# Mutating an antibody against a Vagococcus DUF739 family protein

Target sequence: MEEIVYFDYSELRGRFRSRGFTQEELAKSLKMSKTSLSNKLNNKARFDSIEILALSSILGICDDDISLYFFKVSVQKTELKELV

Starting antibody Fv, numbered sequentially along each chain: VH: QVQLLESGGKLVKPGGSLRLSCAASGFTFSDYDMIWIRQAPGKGLEWISYIFSDSDESIYADSLMGRFTISRDNAKNSLYLQMNSLRTEDTAVYYCARVPKLSYSSGGFSTYIDHWGQGTLVTVSS VL: DIVMTQSPLSLPVTPGEPASISCRSSQSLALKYFKGMLEWYLQKPGQSPQLLIYLASNRASGVPDRFSGSGSGTDFTLKISRVEAEDAGVYYCMQSLGSEFTFGGGTKVEIK

Computed backbone of the complex, before any changes:
């Protein structure tokens, strides 16, 4: 059984929706594919530092608040389920 | 050495269709987003469409009214532009170009054009 | 759409003299950590465009240091400290913010 670091993006999701972005619109603003952004928001891939800075700028996130949106951590024990 | 070579430009009649190709070499094609840009004779540059490297997703300039389709074949290192319902104002040199990732992550953030092809001329005339 | 306005439209220059080209956007191109999502391209006669400056102020590989980009927000400048004959051509700015790319109308630099 693997344990992985899970980032809780609930605050980030709330932020971009309150700013009037759909997930597709946000991805287009970054010139990032919808698939890539979805994977990152669902913890299937990681945001890198440049992406965090770009998102923070687009969404008006102050430096002091970056951890709330990108680094709210929980540890999730990931179970390997049957692949369907 | 990065090379982008467009082909397929020719004279077509209004209402016709044409498919442009862009052959890429000298880099790992599948790592780069790709775009088409055009330049009407004696005029400036106009962006047409954008295709992501990590999916078949595409973005188009609103002015094209759904007449053009960008596609890519990573196995053949090739980019394509299918143009339908051609009009005289579509007469231009068409460039393919590549867009590097600014970030390091897979499917990452992209912003500017670093290399252009030589262009291929499309003429739409009766 | 973000409208890009270049000036001058035409710029005759004596070799060895400086040149300055202005580009203004209809809205800010700055992101918090990026001065401007703006690029400069040169299209020499009979050639395709080539990248000179990216992200407002960074010279592309192989671009001579006589080329420099500056500015932020809505106002950007390309400077050539000493124009050479091979610098002739049309210079375009391009914004790379958002989902579309839009270009300025171009500045034709001619060597007198």
């Amino acid at each position: 059984m693997e344990e992985i670091v899970y980032f809780d993006y609930s605050e980030l999701r709330g932020r971009f929706r309150s700013r009037g972005f759909t997930q597709e619109e946000l991805a287009k603003s970054l010139k990032m594919s919808k698939t890539s952004l979805s994977n990152k928001l669902n913890n299937k891939a990681r945001f890198d530092s440049i992406e965090i800075l770009a998102l923070s700028s687009i969404l008006g996130i102050c430096d002091d608040d970056i951890s709330l949106y990108f680094f709210k951590v929980s540890v999730q024990k990931t179970e390997l389920k049957e692949l369907v | 050495q990065v090379q982008l070579l467009e082909s397929g430009g020719k004279l077509v009649k209004p209402g016709g269709s044409l498919r442009l190709s862009c052959a890429a070499s000298g880099f790992t094609f599948s790592d780069y987003d790709m775009i088409w840009i055009r330049q009407a004779p004696g005029k400036g540059l106009e962006w047409i469409s954008y295709i992501f490297s990590d999916s078949d997703e595409s973005i188009y300039a609103d002015s094209l009214m759904g007449r053009f389709t960008i596609s890519r074949d990573n196995a053949k290192n090739s980019l394509y532009l299918q143009m339908n319902s051609l009009r005289t104002e579509d007469t231009a040199v068409y460039y393919c170009a590549r867009v590097p990732k600014l970030s390091y992550s897979s499917g990452g953030f992209s912003t500017y054009i670093d290399h252009w092809g030589q262009g291929t001329l499309v003429t739409v005339s009766s | 759409d973000i409208v890009m306005t270049q000036s001058p439209l035409s710029l005759p220059v004596t070799p060895g003299e400086p040149a300055s080209i202005s580009c203004r956007s209809s809205q800010s191109l700055a992101l918090k950590y990026f001065k401007g999502m703006l690029e400069w391209y040169l299209q020499k006669p009979g050639q395709s465009p080539q990248l000179l400056i990216y992200l407002a102020s960074n010279r592309a590989s192989g671009v001579p240091d006589r080329f420099s980009g500056s500015g932020s927000g809505t106002d950007f400048t390309l400077k050539i400290s000493r124009v050479e004959a091979e610098d002739a051509g049309v210079y375009y700015c391009m914004q790379s913010l958002g989902s579309e790319f839009t270009f300025g109308g171009g500045t034709k630099v001619e060597i007198k």

All structures here are modeled rather than measured, so every effect on binding is a prediction.

## Step 1: heavy-chain D54L and S106Q, light-chain Y33M

Do these mutations make the association less stable?

Prediction: No, stability is about the same. Heavy-chain positions 54 and 106 lose hydrogen bonds to target S33 and S36, and light-chain 33 leaves target L53 and D63. The antibody adopts a different pose, with the new leucine against target K44, which may offset the losses. The starting design remains the baseline.

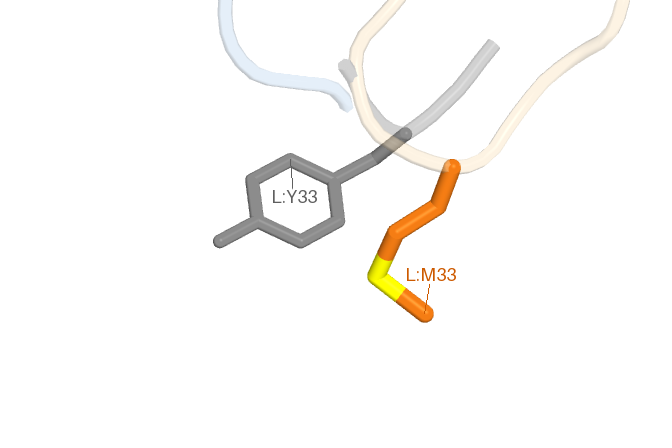
Light-chain Y33M, with the old binder overlaid on the new pose (old side chain gray, new orange; target residues, blue in close-ups, are too distant to appear). Dashes in these pictures mark polar contacts in a single prediction; some don't hold up in repeat predictions, and the text doesn't count them.

## Step 2: heavy-chain S103Y, light-chain Y33F and L97I

What is their effect on binding?

Prediction: Negative. No reliable pose emerges. Tyrosine may be too bulky where heavy-chain S103 hydrogen-bonds to target D48 and E51, while phenylalanine lacks the hydroxyl that light-chain Y33 offers target D63. Neither cause is isolated, and the baseline stays.

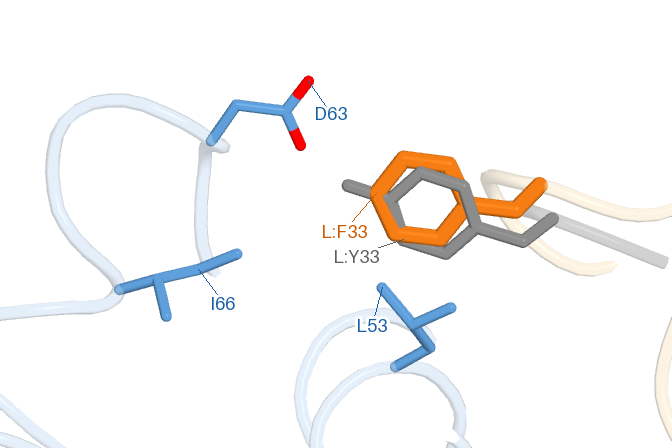
Light-chain Y33F overlaid on the earlier pose, near target L53, D63 and I66.

## Step 3: heavy-chain Y50G and I59S

Is this variant a stronger binder than the baseline, or a weaker one?

Prediction: Neither; it binds equivalently and is not kept. Heavy-chain Y50 and light-chain F101 stop packing on target K31, but heavy-chain F109 takes up that contact and S110 adds a backbone hydrogen bond to it. The tyrosine in CDR-H2 therefore seems replaceable.

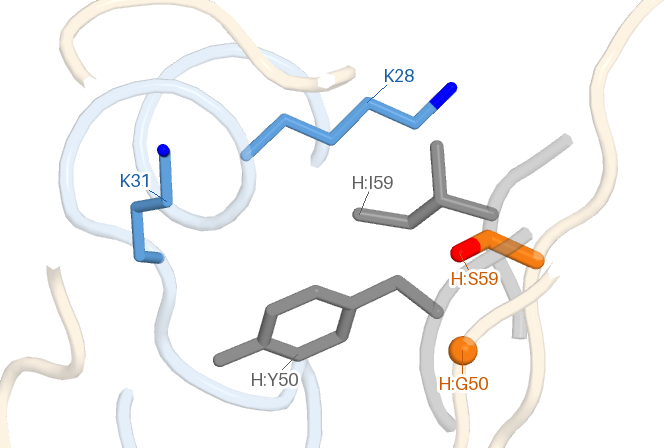
Heavy-chain Y50G and I59S with target K28 and K31.

## Step 4: heavy-chain E57Q and S103L

Does this pair destabilize the association?

Prediction: Yes, it becomes far less stable, with no dependable placement. In the baseline, which stays, heavy-chain E57 lies against target S33 and K34 and hydrogen-bonds to K34 and T35. Glutamine removes a charge that plausibly suits those backbone NH groups, and leucine cannot reproduce the hydrogen bonds of heavy-chain S103.

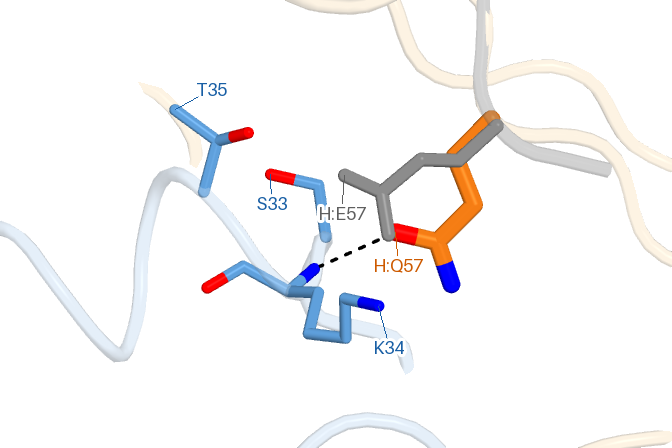
Heavy-chain E57Q with target S33, K34 and T35.

## Step 5: light-chain Y33A and F101L

How does this pair affect binding?

Prediction: Neutral. Alanine loses the bond to target D63 and only grazes L53, but neighboring light-chain L31 and K32 gain packing on that helix, perhaps compensating. Leucine at light-chain 101 still packs on target K31, so this contact needs no aromatic ring. The baseline is unchanged.

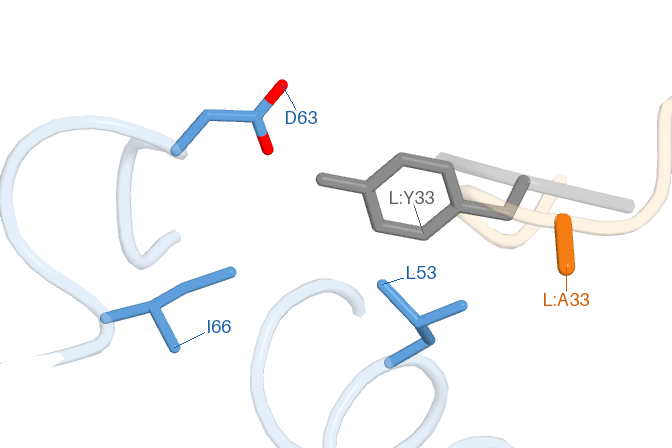
Light-chain Y33A with target L53, D63 and I66.

## Step 6: heavy-chain Y104D and S110G

Do these mutations give a stronger binder or a weaker one?

Prediction: A stronger binder, which becomes the baseline. In CDR-H3, position 104 loses its backbone hydrogen bond to target D48, while G110 forms one with the backbone of target K31. Glycine's flexibility may ease that approach. However, the same bond appears in step 3 without a gain, so it may not be the whole explanation.

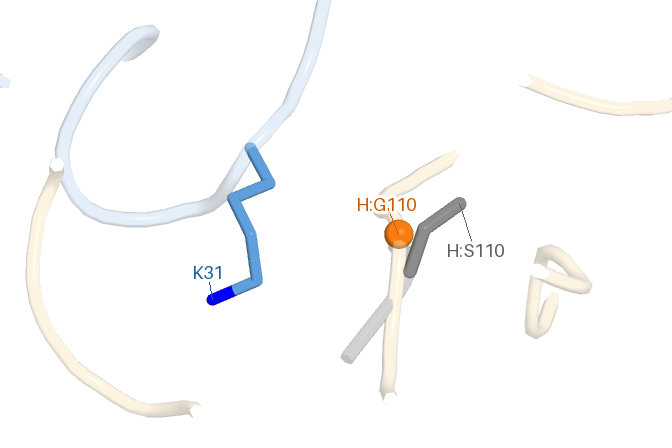
Heavy-chain S110G with target K31.

## Step 7: heavy-chain S105D and F109I, light-chain S99F

Is the association less stable with these mutations?

Prediction: Yes, much less, and the pose is uncertain. Isoleucine shrinks heavy-chain F109, which packs on target L30, M32, I50, E51 and A54. Phenylalanine adds bulk beside target K28, and aspartate may bring an unwelcome charge toward target D48 and E51. Their effects cannot be separated, and none is kept.

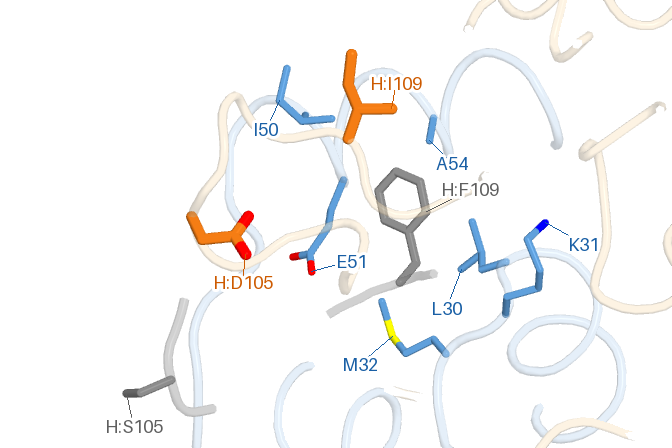
Heavy-chain F109I and S105D overlaid on the earlier pose, with target L30, K31, M32, I50, E51 and A54.

## Step 8: heavy-chain E57I, S103H and G108N

What is the effect on binding?

Prediction: Strongly negative, with no convincing pose, so the baseline holds. Isoleucine cannot accept the hydrogen bond that heavy-chain E57 takes from the target K34 backbone. The other two mutations enlarge CDR-H3 residues that skim target E51, possibly crowding the interface.

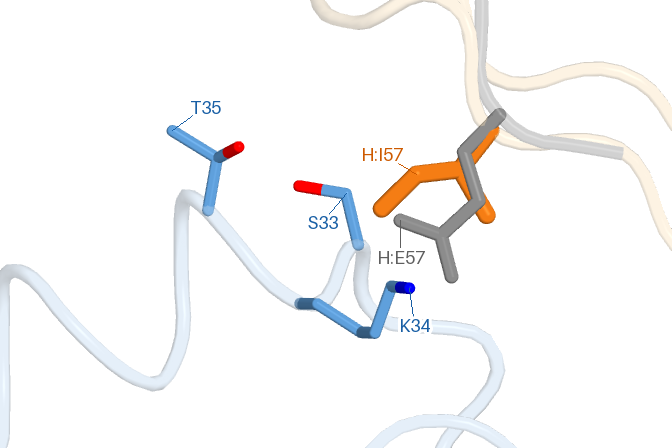
Heavy-chain E57I overlaid on the earlier pose, near target S33, K34 and T35.

## Step 9: heavy-chain S58A, light-chain M37F

Which describes this variant, stronger or weaker than the baseline?

Prediction: Stronger, and it is the new baseline. Neither position touches the target consistently before or after, so contacts do not explain the gain. An indirect effect on the shape of CDR-H2 or CDR-L1 is possible.

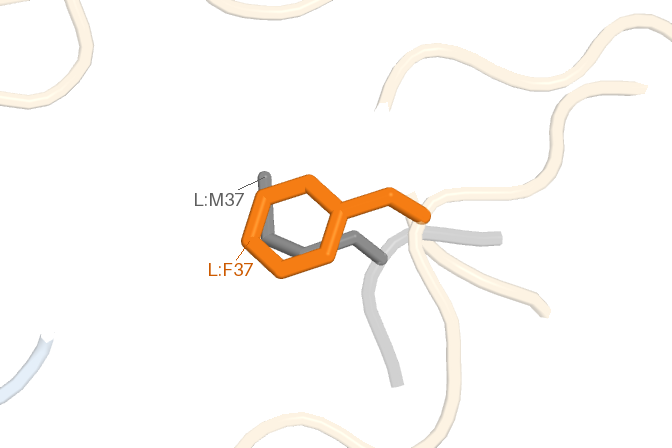
Light-chain M37F, with no target residue close enough to draw.

## Step 10: heavy-chain E57N, light-chain L31R and S99N

Do these mutations loosen the association?

Prediction: Yes, greatly; the antibody finds no reliable position and all three are dropped. Arginine puts a charge where light-chain L31 packs on target A54, S57 and I58, a largely nonpolar helix face. Asparagine, shorter than heavy-chain E57 and uncharged, may miss the target K34 backbone.

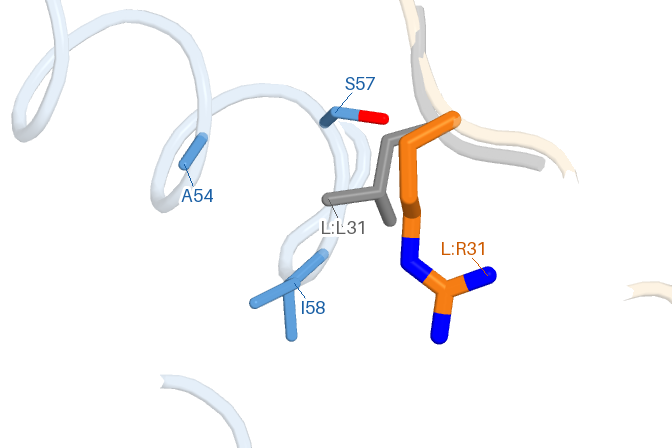
Light-chain L31R overlaid on the earlier pose, near target A54, S57 and I58.

## Step 11: heavy-chain S106E, light-chain L31F and S99Y

How does this set affect binding?

Prediction: Very negatively, leaving the pose unresolved and the baseline in place. Phenylalanine keeps light-chain 31 nonpolar, so shape may matter there too. Tyrosine could instead crowd target K28 and K31. Any attraction between the new glutamate and target K40 fails to rescue the combination.

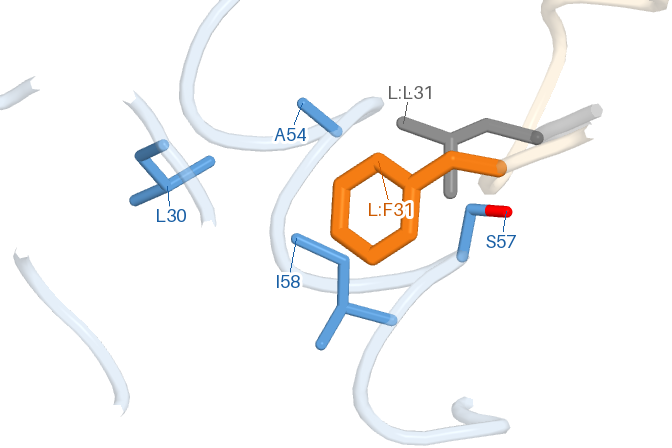
Light-chain L31F overlaid on the earlier pose, near target L30, A54, S57 and I58.

## Step 12: heavy-chain F109I, light-chain A30S and G36S

Is the result a stronger binder or a weaker one?

Prediction: A stronger one, and it becomes the baseline. Heavy-chain I109 keeps only target L30 and E51 of phenylalanine's partners, neither CDR-L1 serine makes steady contact, and several contacts elsewhere disappear. These changes do not account for the improvement, but they show that F109I, also present in step 7, can be accommodated in another combination.

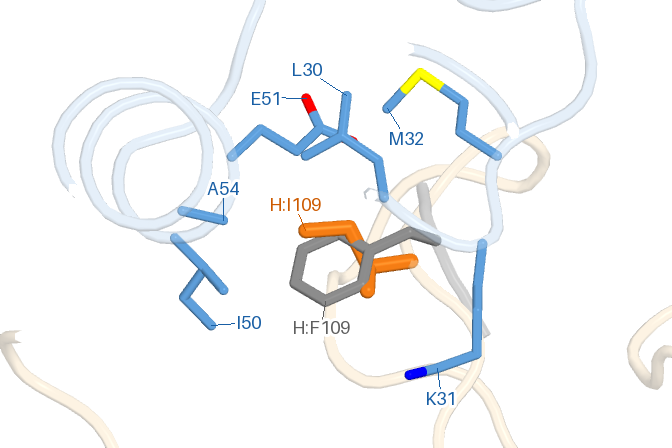
Heavy-chain F109I with target L30, K31, M32, I50, E51 and A54.

## Step 13: heavy-chain D54Y, light-chain Y33L and F34I

Does this set make the association less stable?

Prediction: Yes, far less, with no trustworthy pose; the baseline stays. The mutations remove the groups that hydrogen-bond to target S33 and D63, along with two rings covering target I50, L53 and A54. Light-chain Y33 is dispensable in step 5, so the combined losses may be what matters.

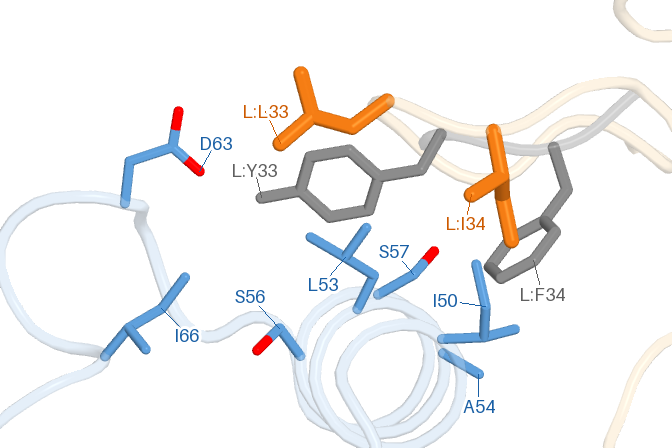
Light-chain Y33L and F34I near target I50, L53, A54, S56, S57, D63 and I66.

## Step 14: heavy-chain F52G, light-chain S96Y

What does this pair do to binding?

Prediction: The effect is strongly negative, and no clear pose forms. Glycine removes the ring lying across target loop residues K31, M32 and S33. Tyrosine may also disturb the backbone hydrogen bond from light-chain S96 to target K31. Both are discarded.

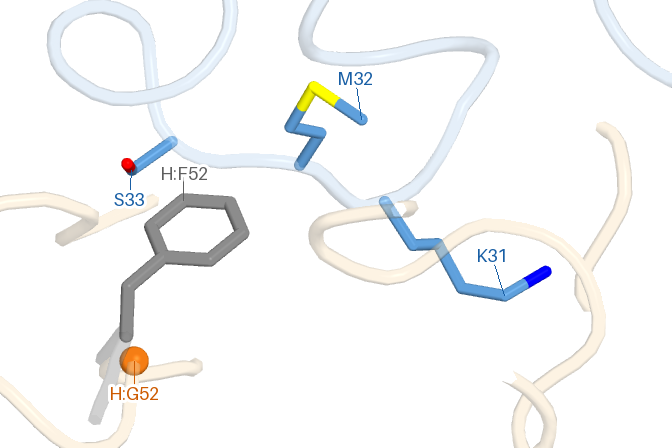
Heavy-chain F52G overlaid on the earlier pose, near target K31, M32 and S33.

## Step 15: heavy-chain D104F, light-chain S99F

Does this variant bind more strongly than the baseline, or more weakly?

Prediction: Far more weakly, so it is set aside. Light-chain 99 trades hydrogen bonds to the target K28 backbone for packing on K28, K31 and M32. Heavy-chain G107 also loses its bond to target S36. Heavy-chain 104 has no steady contact either way, but could influence loop shape.

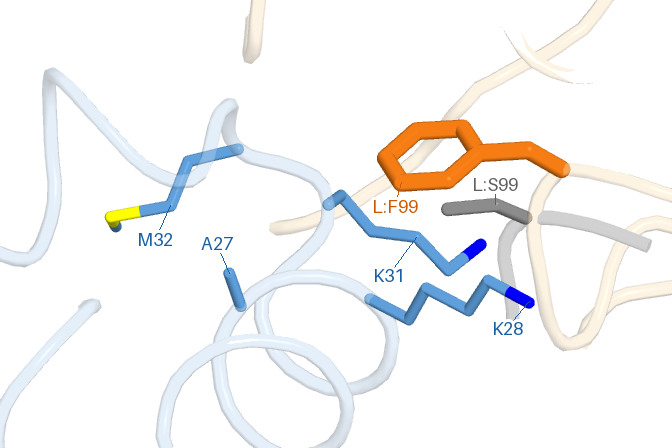
Light-chain S99F with target A27, K28, K31 and M32.

## Step 16: heavy-chain E57D, light-chain S99F

Is the association destabilized by this pair?

Prediction: Yes, it is less stable, and the baseline stands. Aspartate keeps the charge but only brushes target S33 and K34, losing the backbone hydrogen bond, which suggests that reach matters. Light-chain F99 again replaces hydrogen bonds with packing, so neither mutation alone can be blamed.

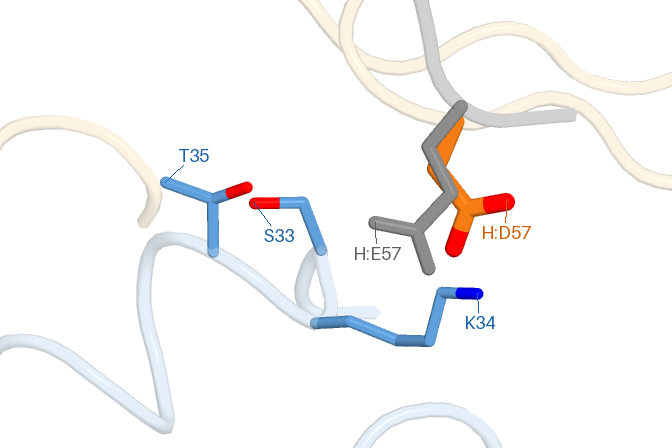
Heavy-chain E57D with target S33, K34 and T35.

## What the predictions favor

The best design comes from step 12 and carries heavy-chain S58A, Y104D, F109I and S110G with light-chain A30S, G36S and M37F. It is predicted to bind far better than the start, with moderate confidence in its interface.

Final sequence: VH: QVQLLESGGKLVKPGGSLRLSCAASGFTFSDYDMIWIRQAPGKGLEWISYIFSDSDEAIYADSLMGRFTISRDNAKNSLYLQMNSLRTEDTAVYYCARVPKLSDSSGGIGTYIDHWGQGTLVTVSS VL: DIVMTQSPLSLPVTPGEPASISCRSSQSLSLKYFKSFLEWYLQKPGQSPQLLIYLASNRASGVPDRFSGSGSGTDFTLKISRVEAEDAGVYYCMQSLGSEFTFGGGTKVEIK

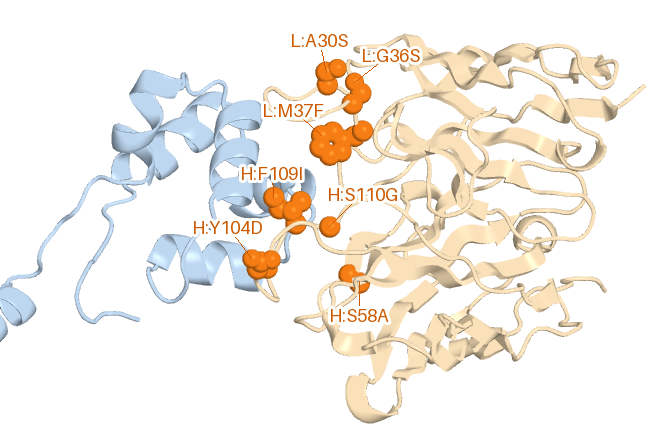
The final complex, with the target pale blue, the binder pale orange and mutated side chains as orange spheres.

Along target K28 to S36, the predictions favor hydrogen bonds, many involving backbone. Small residues suit heavy-chain 107 and 110 and light-chain 96 and 99. Heavy-chain F52 supplies a ring over the loop, D54 bonds to target S33, and E57 offers a long acidic side chain to the K34 backbone.

On the target helix spanning I50 to I58, they favor nonpolar packing from light-chain L31, Y33 and F34 and heavy-chain I109, with light-chain K32 forming a salt bridge to nearby target D63.

Avoid replacing heavy-chain E57 or light-chain L31, or enlarging heavy-chain S103 or light-chain S99. Every variant that does so is predicted to bind more weakly, although each also carries other mutations.